# Nanobody variants against a Planctomycetia helix-turn-helix domain protein

The target was a helix-turn-helix domain protein from Planctomycetia.

Target sequence: MTPTRPRRPILADPASTRPAIPPEAPHGIEPMLSIADLARVLAVSRRLIERERAAGRLPRPDLQMGRCPRWRAETIRRWIETGGRA

Starting nanobody, numbered sequentially rather than by an antibody scheme: QVQLQQSGGGLVQAGGSLRLSCAASGRTSSINTIGWFRQAPGKEREFVGGIYILIDSPTYADSVRGRFTISRDDAKATVYLQMNSLKPEDTAVYYCATRLAGGYRWRPENMDIWGQGTQVTVSS

Predicted structure:
Amino acid sequence: MTPTRPRRPILADPASTRPAIPPEAPHGIEPMLSIADLARVLAVSRRLIERERAAGRLPRPDLQMGRCPRWRAETIRRWIETGGRA
Amino acid sequence: QVQLQQSGGGLVQAGGSLRLSCAASGRTSSINTIGWFRQAPGKEREFVGGIYILIDSPTYADSVRGRFTISRDDAKATVYLQMNSLKPEDTAVYYCATRLAGGYRWRPENMDIWGQGTQVTVSS
């Protein structure tokens, strides 16, 4: 039910405190990031995220729920590691 | 409201290692990123590396990738910059910084709160 709403500890050690966003695991249900979650994770405004998406500079969503795109955290991590721009 | 306190700099021979610390205090729950920047004499402040805390995802400037590593100790609210294989060109004042919201890129003008800076000098 619920551990999907992470409390954000600042500087959490992913191994020792359970991350603010649940770690991914190849187990059936994976946490998904909304546009608002991306803004929070990247520490930028939601408007910036929407502008970057419209310009094609964000990774493709892993899931599209109607008008609500969703990304796996792993997709965002890989994008960051390869030089994403947020 | 949020303060960043740095430590760990100094003088080291080329090829050596240093670890810089950036300890956060105050309303630390508002910190979602920590970036490291450096400024060599006569040059502009430049990005070195940063971390997106909520997804534990570091990123690095090309000039340091593979030599520098960002890590953290949440019990101490501290982010570290481990610097290995240091070169004289790494000589600079190093700063940690965070942005609270807003800026598009890892650029000095997008950072809202800065640590006080620490000198790293790499002798040949």

All structures and binding outcomes described here were computed, not measured.

## The three CDR loops

Given serine 57 to tryptophan in CDR2 and glycine 102 to phenylalanine in CDR3, binding was expected to be greatly diminished relative to the template (the best design so far, here the starting nanobody). Ser57 had rested against target Ile80, and Gly102 had skimmed target residues 43 to 45 and Leu48. The variant could not be placed reliably, perhaps because one of the large rings lacked room. Both mutations were dropped.

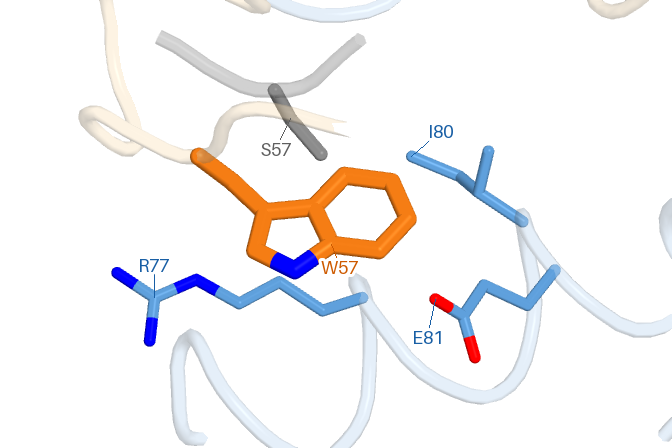
Serine 57 to tryptophan near target Arg77, Ile80 and Glu81, with the old side chain in gray, the new in orange and target residues in blue. Dashes in these pictures mark polar contacts in a single prediction; a bond that most other predictions lack is treated as absent in the text.

In a word, the prediction for threonine 33 to valine in CDR1 was better. Thr33 had only brushed target Val41, Leu42 and Ala43, whereas valine settled against Ala43. Exchanging a hydroxyl for a methyl group plausibly suited this nonpolar patch. Binder Arg99 also closed against Ala43, although binder Ile55 and Thr59 lost packing with target Arg77 and Ile80, respectively. This variant became the template.

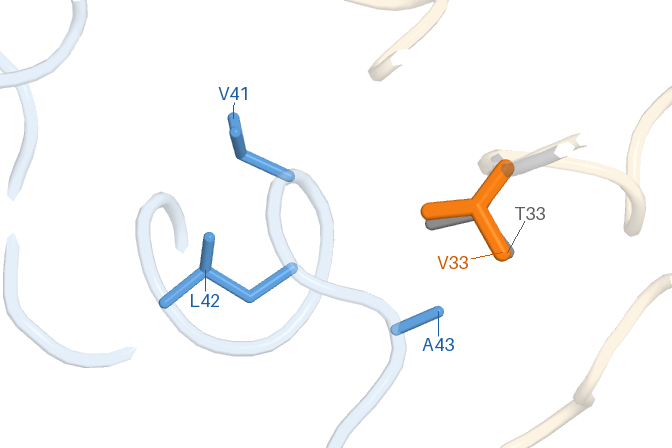
Threonine 33 to valine, with target Val41, Leu42 and Ala43.

Tyrosine 52 to arginine and isoleucine 53 to glutamate, both in CDR2, produced far looser predicted binding than the template. Tyr52 had lain against target Leu42 and Ile80, and Ile53 against target Ile10 and Leu11. No dependable binding mode emerged. Each mutation put a charge against hydrophobic partners, so either could have been responsible, and neither was kept.

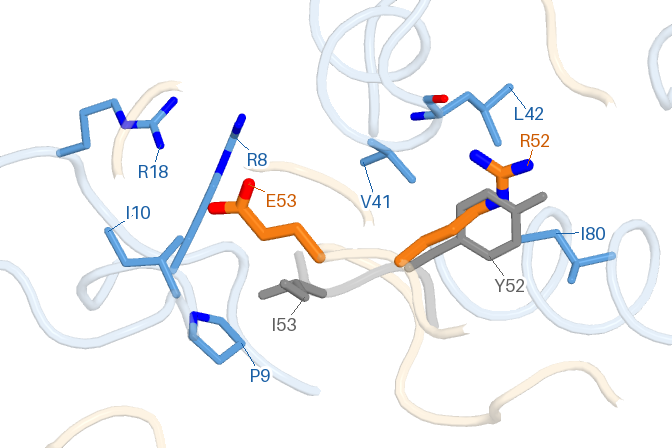
Tyrosine 52 to arginine and isoleucine 53 to glutamate, laid onto the template's pose, with target Ile10, Leu42 and Ile80.

Carrying threonine 28 to asparagine and asparagine 32 to lysine in CDR1, the nanobody was predicted to be a stronger binder than the template. Position 28 stayed peripheral. Asn32 had hydrogen-bonded to the backbone of target Arg40, whereas Lys32 lay against target Ala43. The pose shifted: binder Leu54 reached target Ala12 and binder Ile55 reached target Ile21 and Arg77, while binder Val33 left Ala43. The added CDR2 packing may explain the gain, which could not be assigned to either mutation. Both entered the template.

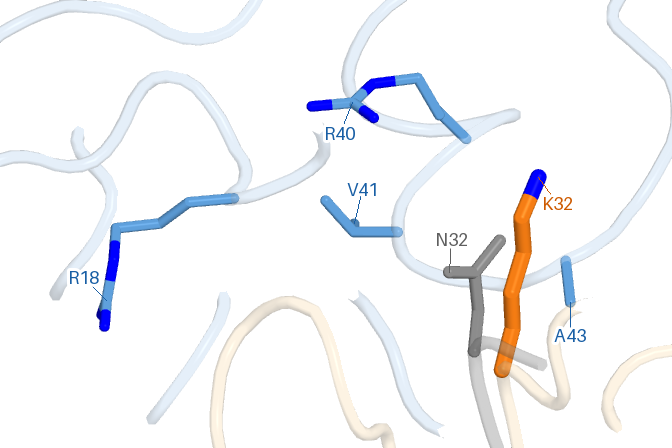
Asparagine 32 to lysine, with target Arg18, Arg40, Val41 and Ala43.

## CDR2 and the target helix bearing Ile80

With serine 57 to glycine in place, the binder fell far below the template in the predictions. Serine's contact with target Ile80 disappeared, and glycine only grazed target Arg77. New packing between binder Thr59 and target Glu81 did not compensate. Removing the side chain probably left a gap and may have made CDR2 more flexible. Serine was retained.

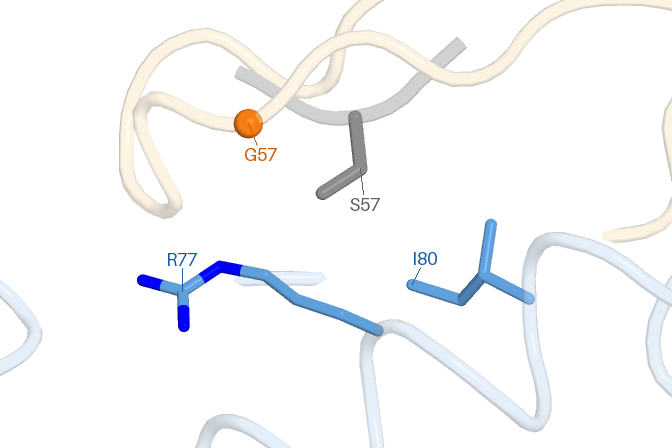
Serine 57 to glycine, with target Arg77 and Ile80.

What leucine 54 to phenylalanine and proline 58 to valine produced in CDR2 was much weaker modelled binding. Leu54 had fitted against target Ala12, Arg40 and Val41; the ring kept Arg40 but exchanged the others for Ala20. Position 58 remained marginal, and binder framework residue Arg65 lost its hydrogen bond to the backbone of target Glu81. A poorer fit of the ring or loss of proline's rigidity could account for this. The template was unchanged.

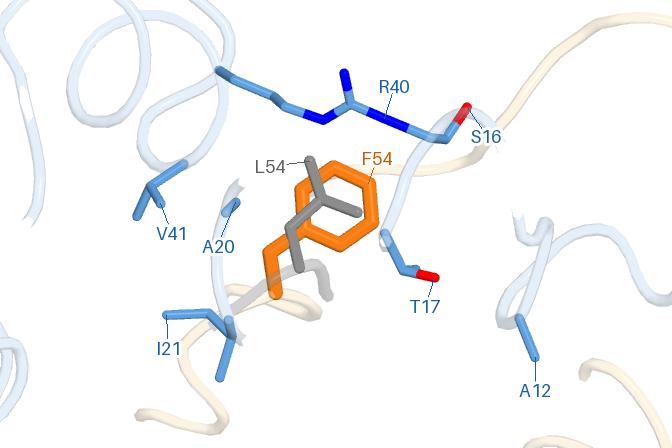
Leucine 54 to phenylalanine, with target Ala12, Ala20, Arg40 and Val41.

Given isoleucine 31 to lysine in CDR1 and tyrosine 52 to isoleucine in CDR2, the expected binding was sharply diminished. Ile31 had formed a backbone hydrogen bond with target Ile10 and leaned on target Leu11, while Tyr52 had spanned target Leu42 and Ile80. The complex was no longer well defined. Lysine may have been too polar beside Leu11, or isoleucine too short to replace the ring. Both were discarded.

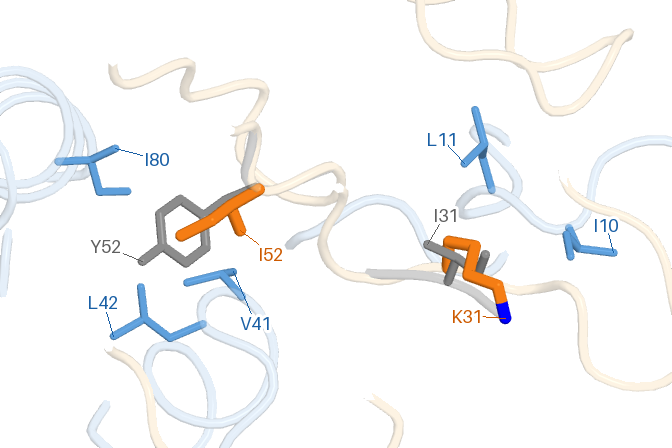
Isoleucine 31 to lysine and tyrosine 52 to isoleucine, laid onto the template's pose, with target Ile10, Leu11, Leu42 and Ile80.

The computed verdict on serine 57 to histidine was, in a word, better. Where serine had touched only target Ile80, histidine lay along Arg77, Ile80 and Glu81 and hydrogen-bonded to Glu81. Binder Thr59 also hydrogen-bonded to that glutamate, and binder Arg65 formed a salt bridge with it. Binder Val33 regained target Ala43 as Lys32 left it, and binder Ile55 lost target Ile21 and Ile76. A modest, polar ring apparently suited this partly charged helix face, and the variant became the template.

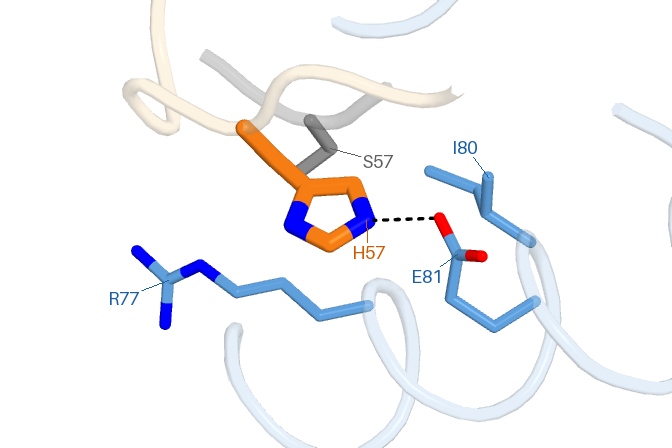
Serine 57 to histidine, with target Arg77, Ile80 and Glu81.

## The target surface from Arg40 to Ser45

Arginine 99 to tyrosine and glycine 102 to proline in CDR3, compared with the template, gave far looser predicted binding. Arg99 had hydrogen-bonded to the backbone of target Leu42 and Ala43, with Gly102 lying lightly beside the same stretch. The variant found no convincing placement. Tyrosine probably could not reproduce those bonds, and proline, rigid and lacking an amide hydrogen, may have distorted the loop. Neither was carried forward.

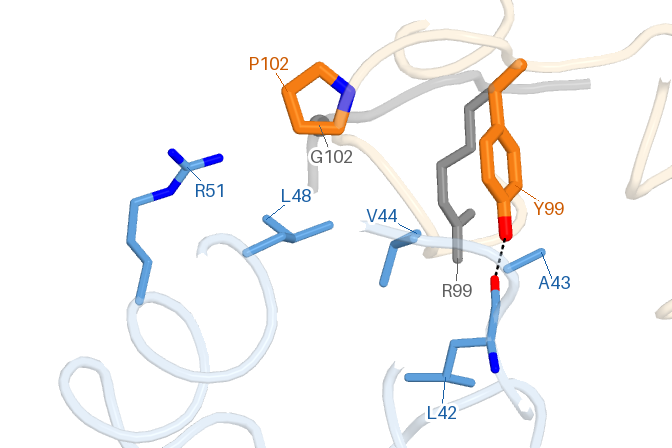
Arginine 99 to tyrosine and glycine 102 to proline, with target Leu42, Ala43, Val44 and Leu48.

Carrying serine 29 to arginine in CDR1 and leucine 54 to phenylalanine in CDR2, the nanobody was predicted to be a much weaker binder. Ser29 had grazed target Asp13, and arginine found no lasting partner. Phe54 kept leucine's contacts with target Arg40 and Val41, so the contacts did not explain the decline. Phenylalanine had now appeared here in two unfavorable variants, though never alone. The template stood.

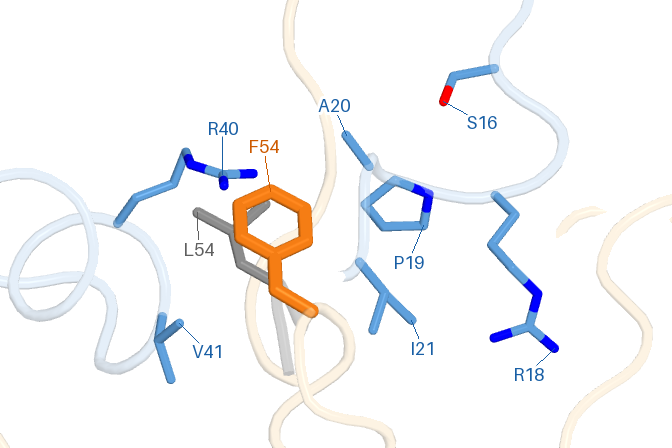
Leucine 54 to phenylalanine, with target Ala20, Ile21, Arg40 and Val41.

With alanine 101 to glutamine in CDR3, the binder roughly matched the template in the predictions. Alanine had been at the fringe of target Ala43 and Val44; glutamine reached target Ser45, and the pose shifted. A flexible polar side chain seemed to be tolerated at this edge without adding much. Alanine was kept.

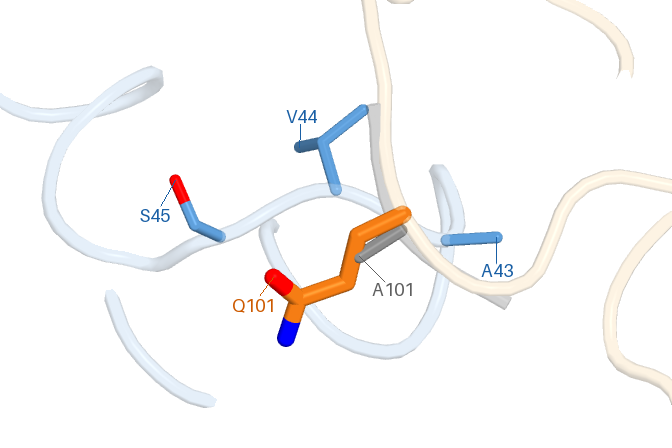
Alanine 101 to glutamine, with target Ala43, Val44 and Ser45.

What lysine 32 to aspartate in CDR1 and isoleucine 55 to glutamate in CDR2 produced was far weaker computed binding. In the template, Lys32 lay against target Arg40, and Ile55 against target Val41 and Arg77, with a backbone hydrogen bond to the latter. Although both acids replaced residues beside arginines, no reliable complex resulted. Burying a carboxylate next to Val41 may have cost more than charge pairing could return. Both mutations were dropped.

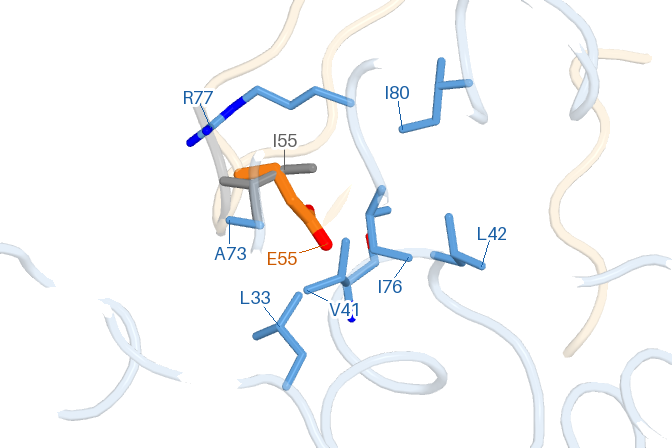
Isoleucine 55 to glutamate, laid onto the template's pose, with target Val41, Ile76, Arg77 and Ile80.

## CDR2 and CDR3 between target Glu81 and Leu42

Given histidine 57 to phenylalanine in CDR2 and arginine 99 to lysine in CDR3, binding was expected to be greatly diminished. Lysine preserved arginine's contacts with target Leu42 and Ala43. Phenylalanine covered the same helix face as histidine but could not hydrogen-bond to target Glu81, and binder Thr59 lost its bond to Glu81 too. This pointed to position 57 as the likelier cause, without isolating it. The template was retained.

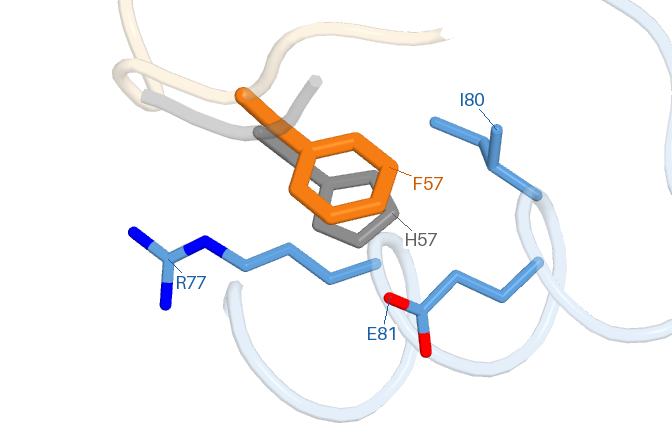
Histidine 57 to phenylalanine, with target Arg77, Ile80 and Glu81.

For leucine 54 to valine and isoleucine 55 to valine in CDR2, the prediction was, in short, much worse. The original pair had enclosed target Val41, with Leu54 also meeting target Arg40 and Ile55 meeting target Arg77. With both shortened, the binder's position became uncertain. Hydrophobic character alone was apparently insufficient, and reach or shape seemed to matter. Neither valine was adopted.

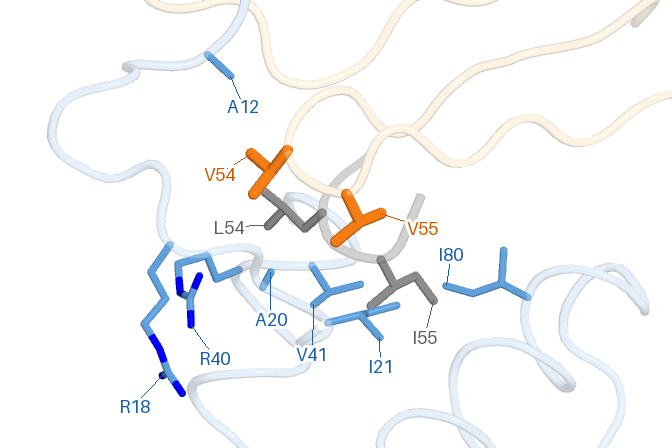
Leucine 54 to valine and isoleucine 55 to valine, with target Arg40, Val41 and Ile80.

Proline 58 to phenylalanine in CDR2 and arginine 99 to leucine in CDR3 gave much looser modelled binding than the template. Like proline, Phe58 scarcely reached target Glu81. Leu99 still rested on target Ala43 but could not donate hydrogen bonds to the backbone of Leu42 and Ala43, and the pose shifted. Losing those bonds was a plausible cause, although replacing the proline may have contributed. Both were discarded.

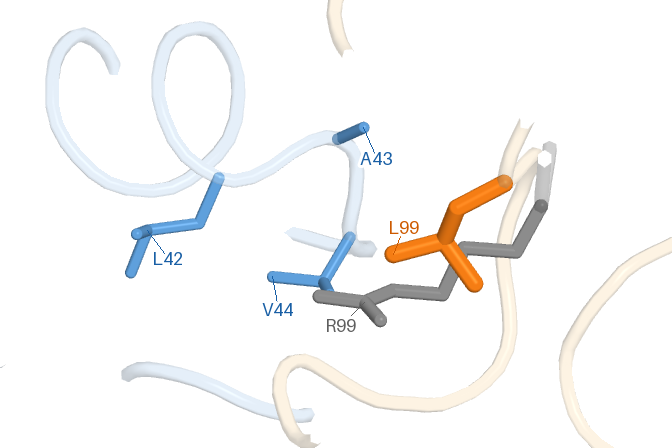
Arginine 99 to leucine, with target Leu42, Ala43 and Val44.

Carrying tyrosine 52 to alanine alone, the nanobody was predicted to be a far weaker binder. The ring had bridged target Leu42 and Ile80, and without it no trustworthy arrangement was found. Together with the arginine and isoleucine variants, this suggested that a large aromatic side chain in CDR2 anchored the binder across both helices. Tyrosine was kept.

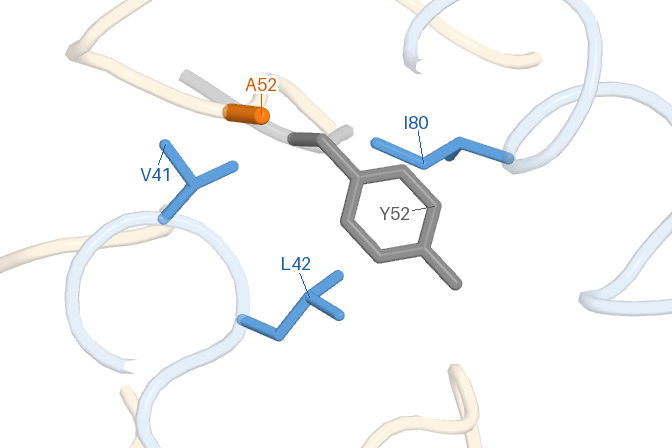
Tyrosine 52 to alanine, with target Val41, Leu42 and Ile80.

With arginine 99 to lysine and tyrosine 104 to isoleucine in CDR3, the binder was predicted to outperform the template. Lys99 kept the hydrogen bond to the backbone of target Leu42 and the packing with Ala43, but not the bond to Ala43. Tyr104 had contacted target Leu48, Glu52 and Trp79, hydrogen-bonding to Glu52; isoleucine instead nestled against Leu42 and Leu48. Binder Gly102 gained a backbone-to-backbone hydrogen bond with Ala43. The smaller aliphatic residue may have let CDR3 sit closer, though neither mutation was tested alone. Both were kept.

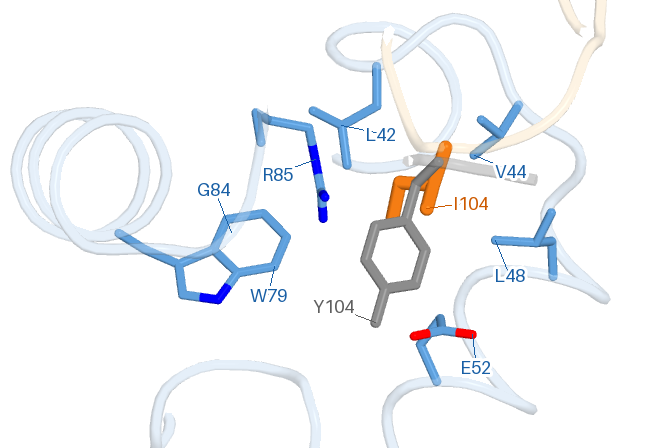
Tyrosine 104 to isoleucine, with target Leu42, Leu48, Glu52 and Trp79.

## The overall best design

This last variant was the best overall, with a confidently modelled interface and far better predicted binding than the starting nanobody. It carried Asn28, Lys32, Val33, His57, Lys99 and Ile104.

Final sequence: QVQLQQSGGGLVQAGGSLRLSCAASGRNSSIKVIGWFRQAPGKEREFVGGIYILIDHPTYADSVRGRFTISRDDAKATVYLQMNSLKPEDTAVYYCATKLAGGIRWRPENMDIWGQGTQVTVSS

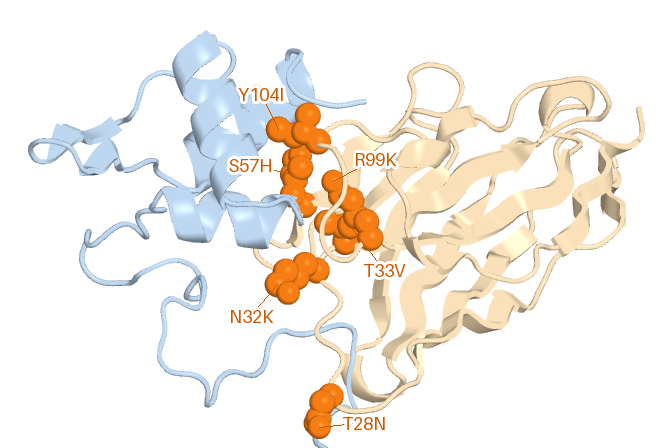
The whole final complex, with the target in pale blue, the binder in pale orange and side chains that differ from the start as orange spheres.

## What the target wants from a binder

The predictions favored a hydrophobic center over target Val41, Leu42 and Ile80, supplied by binder Tyr52, Leu54 and Ile55. Around it, they favored designs with nonpolar side chains at binder position 53 for target Leu11, at 33 for Ala43, and at 104 for Leu42 and Leu48.

Polar anchors flanked this center. Target Glu81 was best served by histidine at binder position 57, supported by Thr59 and Arg65. The target backbone at Leu42 and Ala43 favored a long, positively charged hydrogen-bond donor at binder position 99, with glycine at 102 lying close by.

The predictions argued against truncating binder Tyr52 or removing the side chain at 57. With less certainty, because these mutations came in pairs, they also disfavored charges at binder positions 52, 53 and 55, shortening 54 and 55, phenylalanine at 54 or 57, tryptophan at 57, replacing Pro58 or Gly102, and losing the basic side chain at 99.